Reading a nanobody interface on a chlamydial UPF0235 protein

The target is UPF0235 protein K1000chlam4_01067, from Chlamydiota; the stretch used here may be one domain of it. The binder is a nanobody, a single antibody domain that meets its target mainly through three loops, CDR1, CDR2 and CDR3. Every structure and every effect on binding described here is computed by a structure prediction model, and none has been measured. Residues are numbered sequentially along each chain as shown, not by an antibody numbering scheme.

Target sequence: MLRQTDQGIILSIKVIPKASQNKIVGWEEEFLKIRVAAPPDKGAANRELIRFLARELEIPQREVIILKGETSRKKEILLPTYIAQKIP

Starting nanobody: EVQLVESGGGLVQAGGSLGLSCSASGLTLIFAITGWYRQAPGKQREFVARIRVFGSTYYADTVKGRFTISRDNAKNTVYLQMNSLKPEDTAVYYCSSARIRSPPYWGQGTLVTVSS

A model of the two together, with the target as the first chain:
Amino acid sequence: MLRQTDQGIILSIKVIPKASQNKIVGWEEEFLKIRVAAPPDKGAANRELIRFLARELEIPQREVIILKGETSRKKEILLPTYIAQKIP
Amino acid sequence: EVQLVESGGGLVQAGGSLGLSCSASGLTLIFAITGWYRQAPGKQREFVARIRVFGSTYYADTVKGRFTISRDNAKNTVYLQMNSLKPEDTAVYYCSSARIRSPPYWGQGTLVTVSS
């Protein structure tokens, strides 16, 4: 699920760790499924997830914030509002 | 290297339907702004449809209600479903995609011919 808030855009994701490569799989209900190329250690998976999303969106890593689910495969990610802005 | 490859063009009768595909490599389309543009012989390239990061869509007035842009994230492919085609829709159709802060990449184009 993607929703706008006063603080930015919240993206609901489901992480699949231990993948051979980082990949956006697609939507499953309200969750964007993302394969993450990291060991099962949740700290490593979170760091790689942030790096991957930041690279894909061309935004600084510091602007990709895990709001909820730090230790869970189901996470809420805060993203800056400008990524949803209309571009001509 | 980023590549965008259009397919699905061809000859179709007026009133018919045709689906175009744009497959991407080197670029994840869900995090990009991807669209379709077209150029008829002797005319300037014009906007047709756009799908933005996370799925919002926009259409040129000339195609609203007839064309639908969509994306399959697993296949990293954007589609343009064209219904109720008119001879005026005859053009080379180009896929274009860009990350938020980058200039767009362009495909080679696919020809759509609508006969009366």
């Amino acid at each position: 699920m993607l929703r706008q808030t006063d603080q930015g855009i919240i993206l609901s994701i489901k992480v699949i760790p231990k993948a051979s490569q980082n990949k956006i799989v697609g939507w499953e209900e309200e969750f964007l499924k993302i394969r993450v190329a990291a060991p099962p250690d949740k700290g490593a998976a979170n760091r790689e997830l942030i790096r991957f999303l930041a690279r894909e969106l061309e935004i600084p890593q510091r602007e990709v914030i895990i709001l909820k689910g730090e230790t869970s495969r189901k996470k809420e990610i805060l993203l800056p509002t400008y990524i949803a802005q209309k571009i001509p | 290297e980023v590549q965008l490859v259009e397919s699905g063009g061809g000859l179709v009768q007026a009133g018919g339907s045709l689906g175009l595909s744009c497959s991407a490599s080197g670029l994840t389309l869900i995090f990009a702004i991807t669209g379709w543009y077209r150029q008829a012989p002797g005319k300037q390239r014009e906007f047709v449809a756009r799908i933005r990061v996370f799925g919002s869509t926009y259409y040129a007035d000339t195609v609203k209600g007839r064309f639908t842009i969509s994306r399959d994230n697993a296949k990293n492919t954007v589609y343009l479903q064209m219904n109720s085609l008119k001879p005026e829709d005859t053009a080379v159709y180009y896929c274009s995609s860009a990350r938020i802060r980058s200039p767009p990449y362009w495909g080679q184009g696919t020809l759509v011919t609508v006969s009366s």

We begin with how the starting design sits, and the answer is that we can't say. The model does not place it reliably on the target, so no contact can be read from it. What we can read is its sequence: CDR1 carries I30, F31 and I33, CDR2 carries R52, V53 and F54, and CDR3 carries R99, I100, R101 and S102. This is the first working design, and each new design below is compared with the working design of the moment.

The first design makes two swaps in CDR2, R52->E and F54->D. What this pair is predicted to do to binding, relative to the working design, is reduce it. Neither the old residues nor the new ones have a dependable position, so contacts can't explain the result. The pair trades a positive charge and an aromatic ring for two negative charges, and we can't tell which swap matters. The working design stays as it was.

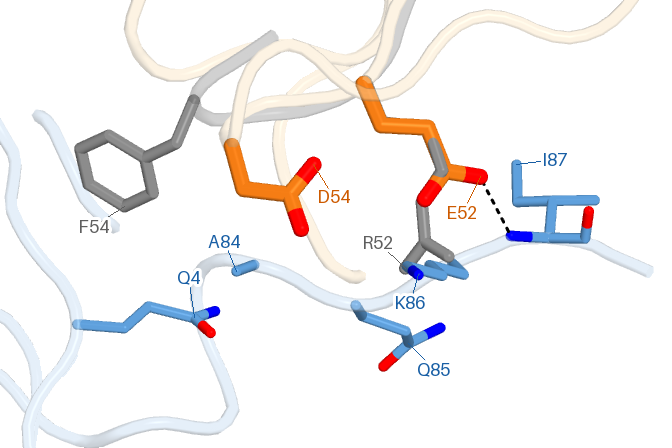
R52->E and F54->D near target residues Q4, A84, Q85, K86 and I87, with the old binder laid onto the new pose; old side chains are gray, new ones orange and target residues blue. These views use one predicted model apiece and draw its polar contacts as dashes; the discussion ignores those that don't recur across predictions.

The next design makes one swap in CDR2, F54->L. With L54 in place, predicted binding to the target appears enhanced. The loop now has a readable position: L54 rests against the target's L2, Q4 and I9, on its strands, and A84, near the end of its last helix. Most of that surface is nonpolar, so a leucine plausibly suits it. Phenylalanine is nonpolar too, so the smaller, non-aromatic shape may be what helps. F54->L is carried forward.

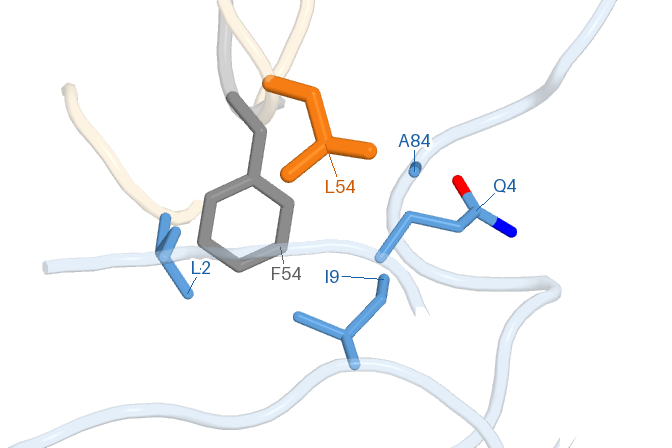
F54->L near target residues L2, Q4, I9 and A84, with the old binder laid onto the new pose.

The next design turns to CDR3 with R101->K. Predicted call: no difference. In the working design, R101 hydrogen-bonds through its own backbone to the target's E58, its side chain bonds to the backbone of E58 and to Y82, and it also lies against E58. K101 keeps only a contact with Y82. That looks like a real loss, yet the prediction doesn't register one. Perhaps keeping the positive charge near acidic E58 makes up for it. The working design is unchanged.

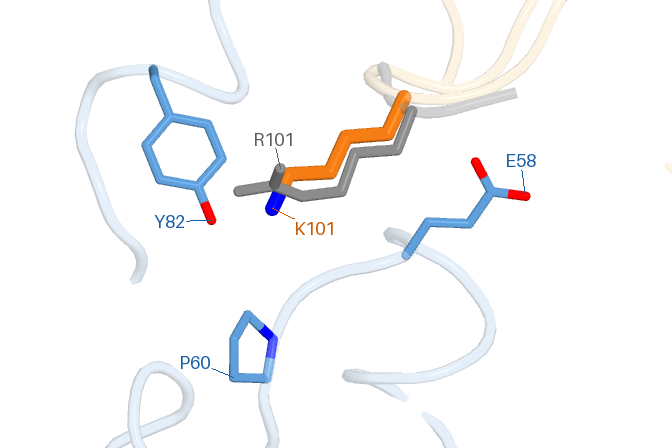
R101->K near target residues E58, P60 and Y82.

The next design combines F31->L in CDR1 with R101->F and S102->G in CDR3. Predicted affinity after these three swaps stands far below that of the working design. Before them, F31 sits among the target's L11, I24, L32 and L57, a greasy pocket between strands and helix, while R101 holds E58 and Y82 and S102 hydrogen-bonds to E58. Afterward none of the three has a reliable position. The triple swap removes an aromatic ring, a positive charge and a hydroxyl together, so the blame can't be divided. The working design stays.

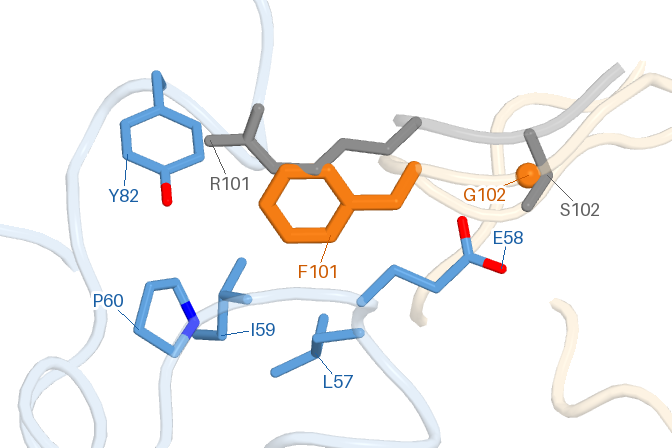
R101->F and S102->G near target residues L57, E58, I59, P60 and Y82, with the variant laid onto the earlier design's pose.

The next design tests the CDR1 position alone, with F31->W. What it is predicted to do to binding, relative to the working design, is reduce it. F31 fills the pocket formed by the target's L11, I24, L32 and L57; W31 has no dependable placement there. Tryptophan is also aromatic and largely nonpolar, so a likely reason is size: the pocket may not have room for the larger side chain. F31 is kept.

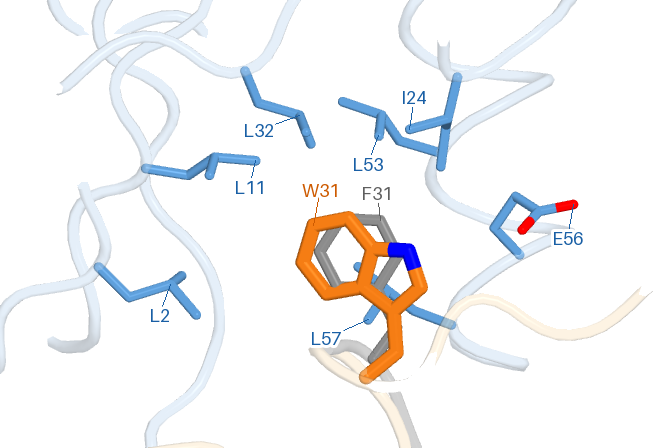
F31->W near target residues L2, L11, I24, L32, L53, E56 and L57.

The next design changes three neighbors in CDR2: R52->D, V53->I and L54->E. With all three in place, predicted binding appears diminished. Before the change, L54 is the main contact, against L2, Q4, I9 and A84, while R52 and V53 make only light touches near the target's C-terminal end. Afterward the model can't place any of them confidently. A charged glutamate among mostly nonpolar neighbors is a plausible cause, but the other two swaps came with it. The working design stays.

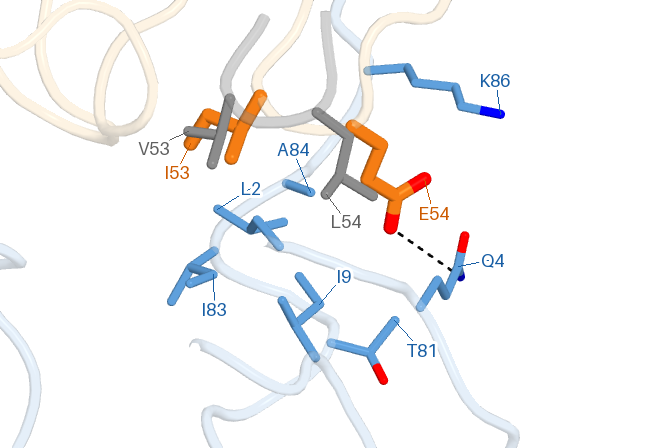
V53->I and L54->E near target residues L2, Q4, I9, T81, I83, A84 and K86.

The next design spreads its swaps out: T28->I in CDR1, with R52->L and Y58->V in CDR2. Predicted call: no difference. T28 lies against the target's I24, and I28 adds E56. R52 grazes A84, Q85 and P88, whereas L52 settles on K86. Position 58 has no steady contact either way. Elsewhere, the binder's R99 gains a salt bridge with the target's E56. The new contacts bring no predicted gain, and the contacts don't say why. The swaps are not kept.

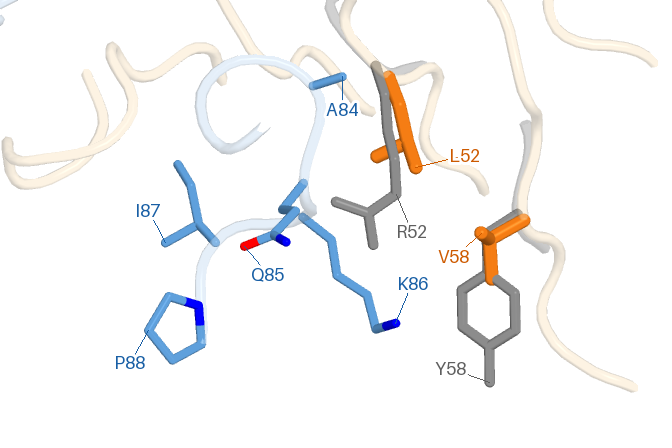
R52->L and Y58->V near target residues A84, Q85, K86, I87 and P88.

The next design makes one swap in CDR3, I100->Y. Predicted affinity after it stands level with that of the working design. I100 lies against the target's Y82 and I83. Y100 keeps Y82, gives up I83 and reaches Q85 and P88, while R101 loses its hydrogen bond to Y82. Gains and losses may simply offset each other. I100 stays.

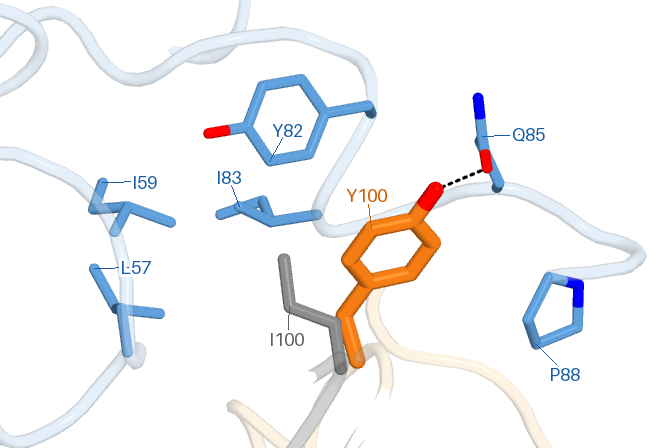
I100->Y near target residues L57, I59, Y82, I83, Q85 and P88.

The next design moves one position along, with S102->D. What it is predicted to do to binding, relative to the working design, is reduce it. S102 hydrogen-bonds to the target's E58, and D102 has no reliable position. Aspartate and glutamate are both normally negative, so repulsion between them is a reasonable inference. S102 stays.

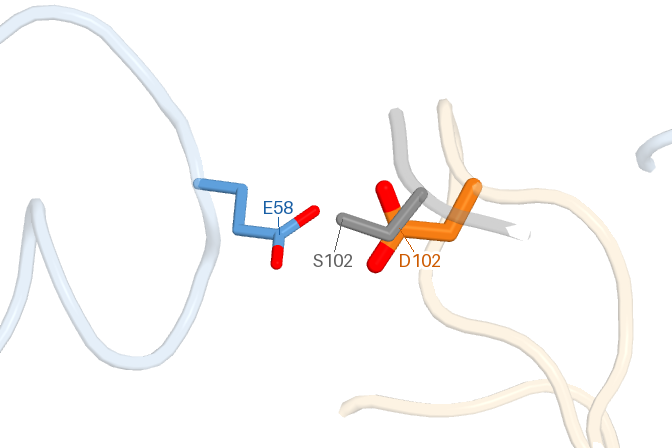
S102->D near target residue E58.

The next design pairs F31->L in CDR1 with R99->A in CDR3. With both in place, predicted binding appears strongly diminished. F31 again gives up its pocket at L11, I24, L32 and L57. R99, whose side chain hydrogen-bonds to the backbone of the target's E56 and which lies against E58, becomes a short alanine that can do neither job. Both new residues lack a confident position, and the pair can't be separated. The working design stays.

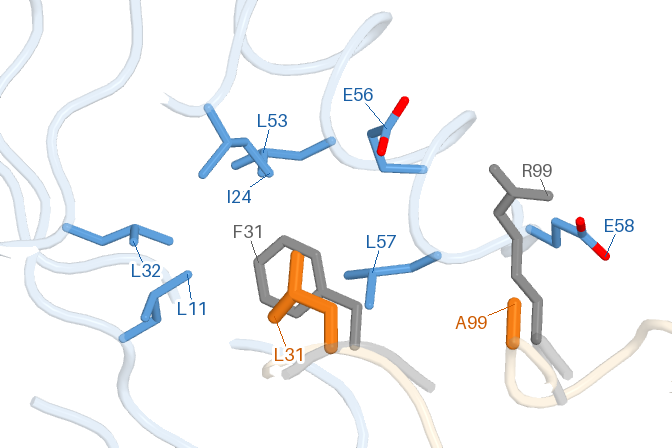
F31->L and R99->A near target residues L11, I24, L32, L53, E56, L57 and E58.

The next design swaps I33->P in CDR1. Predicted call: no difference. I33 only grazes the target's Q85. P33 rests on K86 and P88, and the binder's R50 also gains P88. These added contacts come with no predicted benefit, a reminder that counting contacts is not the same as ranking designs. I33 stays.

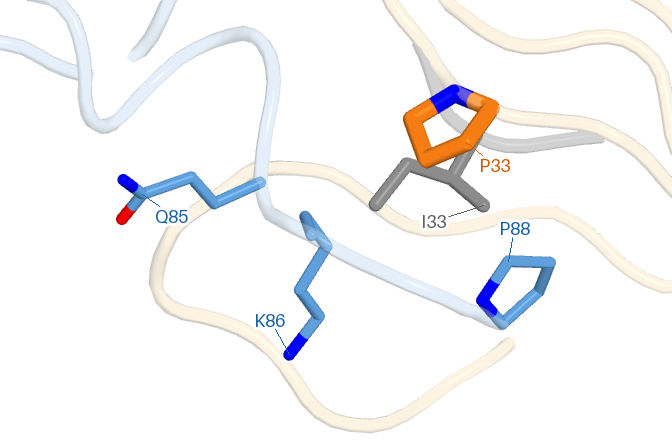
I33->P near target residues Q85, K86 and P88.

The next design puts a different residue at the same position, I33->F. Predicted affinity after it stands far above that of the working design. F33 covers the target's A84, Q85 and K86, where I33 made only a light touch. CDR3 gains as well: I100 pairs backbone to backbone with I87, and the backbone of S102 hydrogen-bonds to K86. The larger aromatic side chain probably offers more surface to this stretch. I33->F is carried forward.

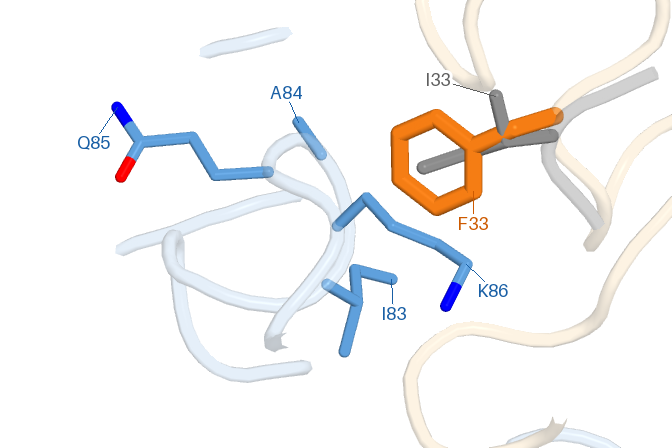
I33->F near target residues I83, A84, Q85 and K86.

The next design returns to CDR2 with R52->E alone. What it is predicted to do to binding, relative to the working design, is essentially nothing. R52 has no steady contact in this working design, and E52 only brushes A84. R101 also picks up a contact with I87. A residue that does little at the interface can plausibly be changed at little cost, even with its charge reversed. R52 stays.

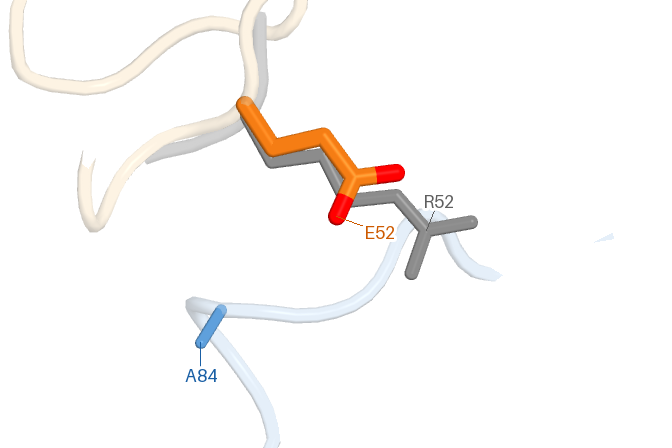
R52->E near target residue A84.

The next design combines V53->I in CDR2 with A98->S and I100->L in CDR3. With all three in place, predicted binding appears enhanced. I53 still touches the target only lightly, and S98 has a looser hold on K86 than A98 had. L100 keeps I100's contacts with Y82, I83 and I87, including the backbone pairing with I87, and its backbone adds hydrogen bonds to E58 and K86. R101 gains I87. The clearest new contacts are in CDR3, but no single swap can claim the result. All three are carried forward.

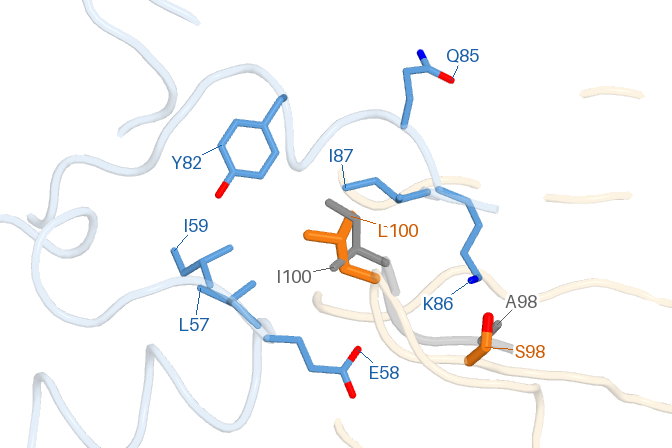
A98->S and I100->L near target residues L57, E58, I59, Y82, Q85, K86 and I87.

The next design joins I30->L in CDR1 with S56->K in CDR2. Predicted call: better. Here the contacts offer no explanation: I30 and L30 both lie against the target's L2 and W27, and position 56 has no steady contact before or after. Both swaps are carried forward.

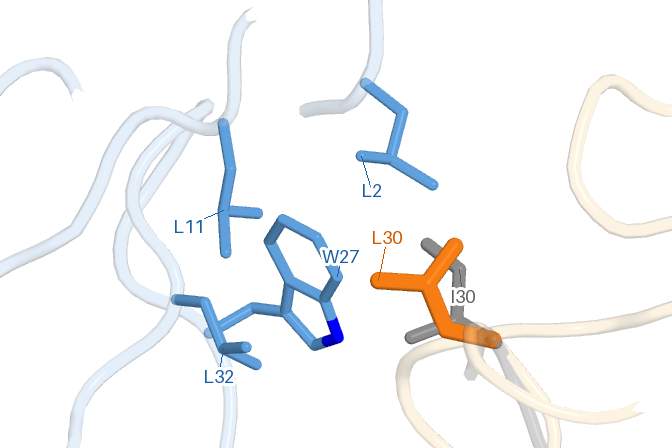
I30->L near target residues L2, L11, W27 and L32.

The next design swaps R101->H in CDR3. Predicted affinity after it stands below that of the working design. H101 keeps the backbone hydrogen bond to E58 and the contacts with E58 and I87, but loses the side chain's bond to the backbone of E58. Lysine lost that bond too, in an earlier working design, without a predicted penalty. One reading that fits both is charge: lysine stays positive, while histidine is mostly neutral at ordinary pH. R101 stays.

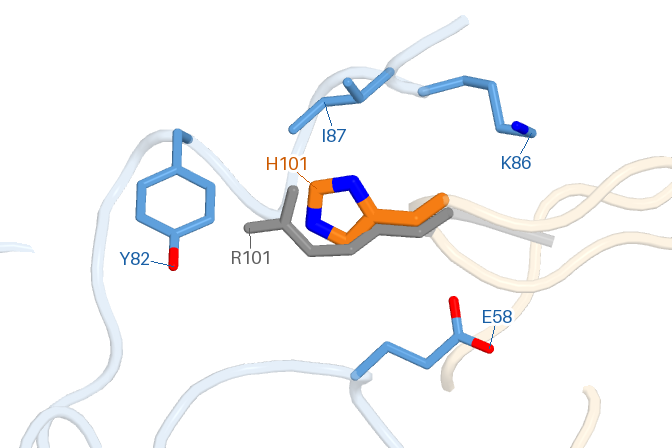
R101->H near target residues E58, Y82, K86 and I87.

The best design overall is therefore the one carrying I30->L, I33->F, V53->I, F54->L, S56->K, A98->S and I100->L. It is predicted to bind far better than the start, and its modelled interface is a confident one.

Best design: EVQLVESGGGLVQAGGSLGLSCSASGLTLLFAFTGWYRQAPGKQREFVARIRILGKTYYADTVKGRFTISRDNAKNTVYLQMNSLKPEDTAVYYCSSSRLRSPPYWGQGTLVTVSS

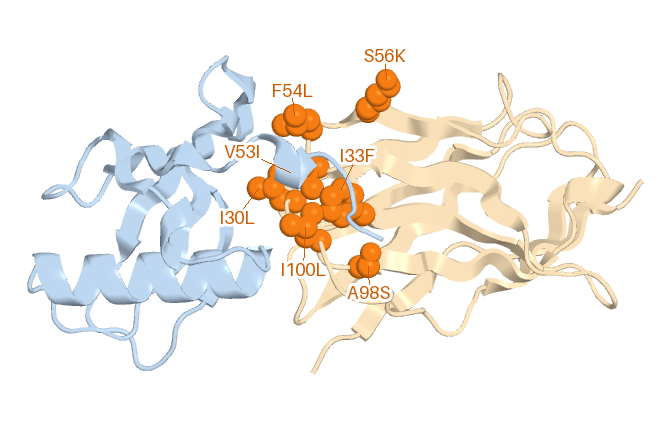
The whole final complex, with the target in pale blue, the binder in pale orange and the side chains that differ from the start as orange spheres.

What, then, does this target want from a binder? The predictions favor a greasy CDR1 and CDR2 set against a CDR3 that handles the polar edge around E58. At position 31 they favor phenylalanine, in the pocket lined by L11, I24, L32, L53 and L57. Tryptophan is worse there, and leucine appears only in combinations that fare far worse. At 54 they favor leucine, against L2, Q4, I9 and A84; phenylalanine is weaker, and acids at this position appear only in losing combinations. At 33 they favor a broad aromatic over A84, Q85 and K86, since isoleucine and proline do no better than each other.

In CDR3, position 101 wants a positive charge beside E58, and 102 wants a small polar serine, not an acid. R99 also meets E58, but its value rests on one paired swap. At 100 a nonpolar residue fits against Y82, I83 and I87; leucine arrived in a winning trio, so its own share is unknown, as are the shares of L30 and K56. Position 52 looks forgiving. Above all, the predictions advise against placing negative charge next to E58, and against giving up the aromatic ring at 31.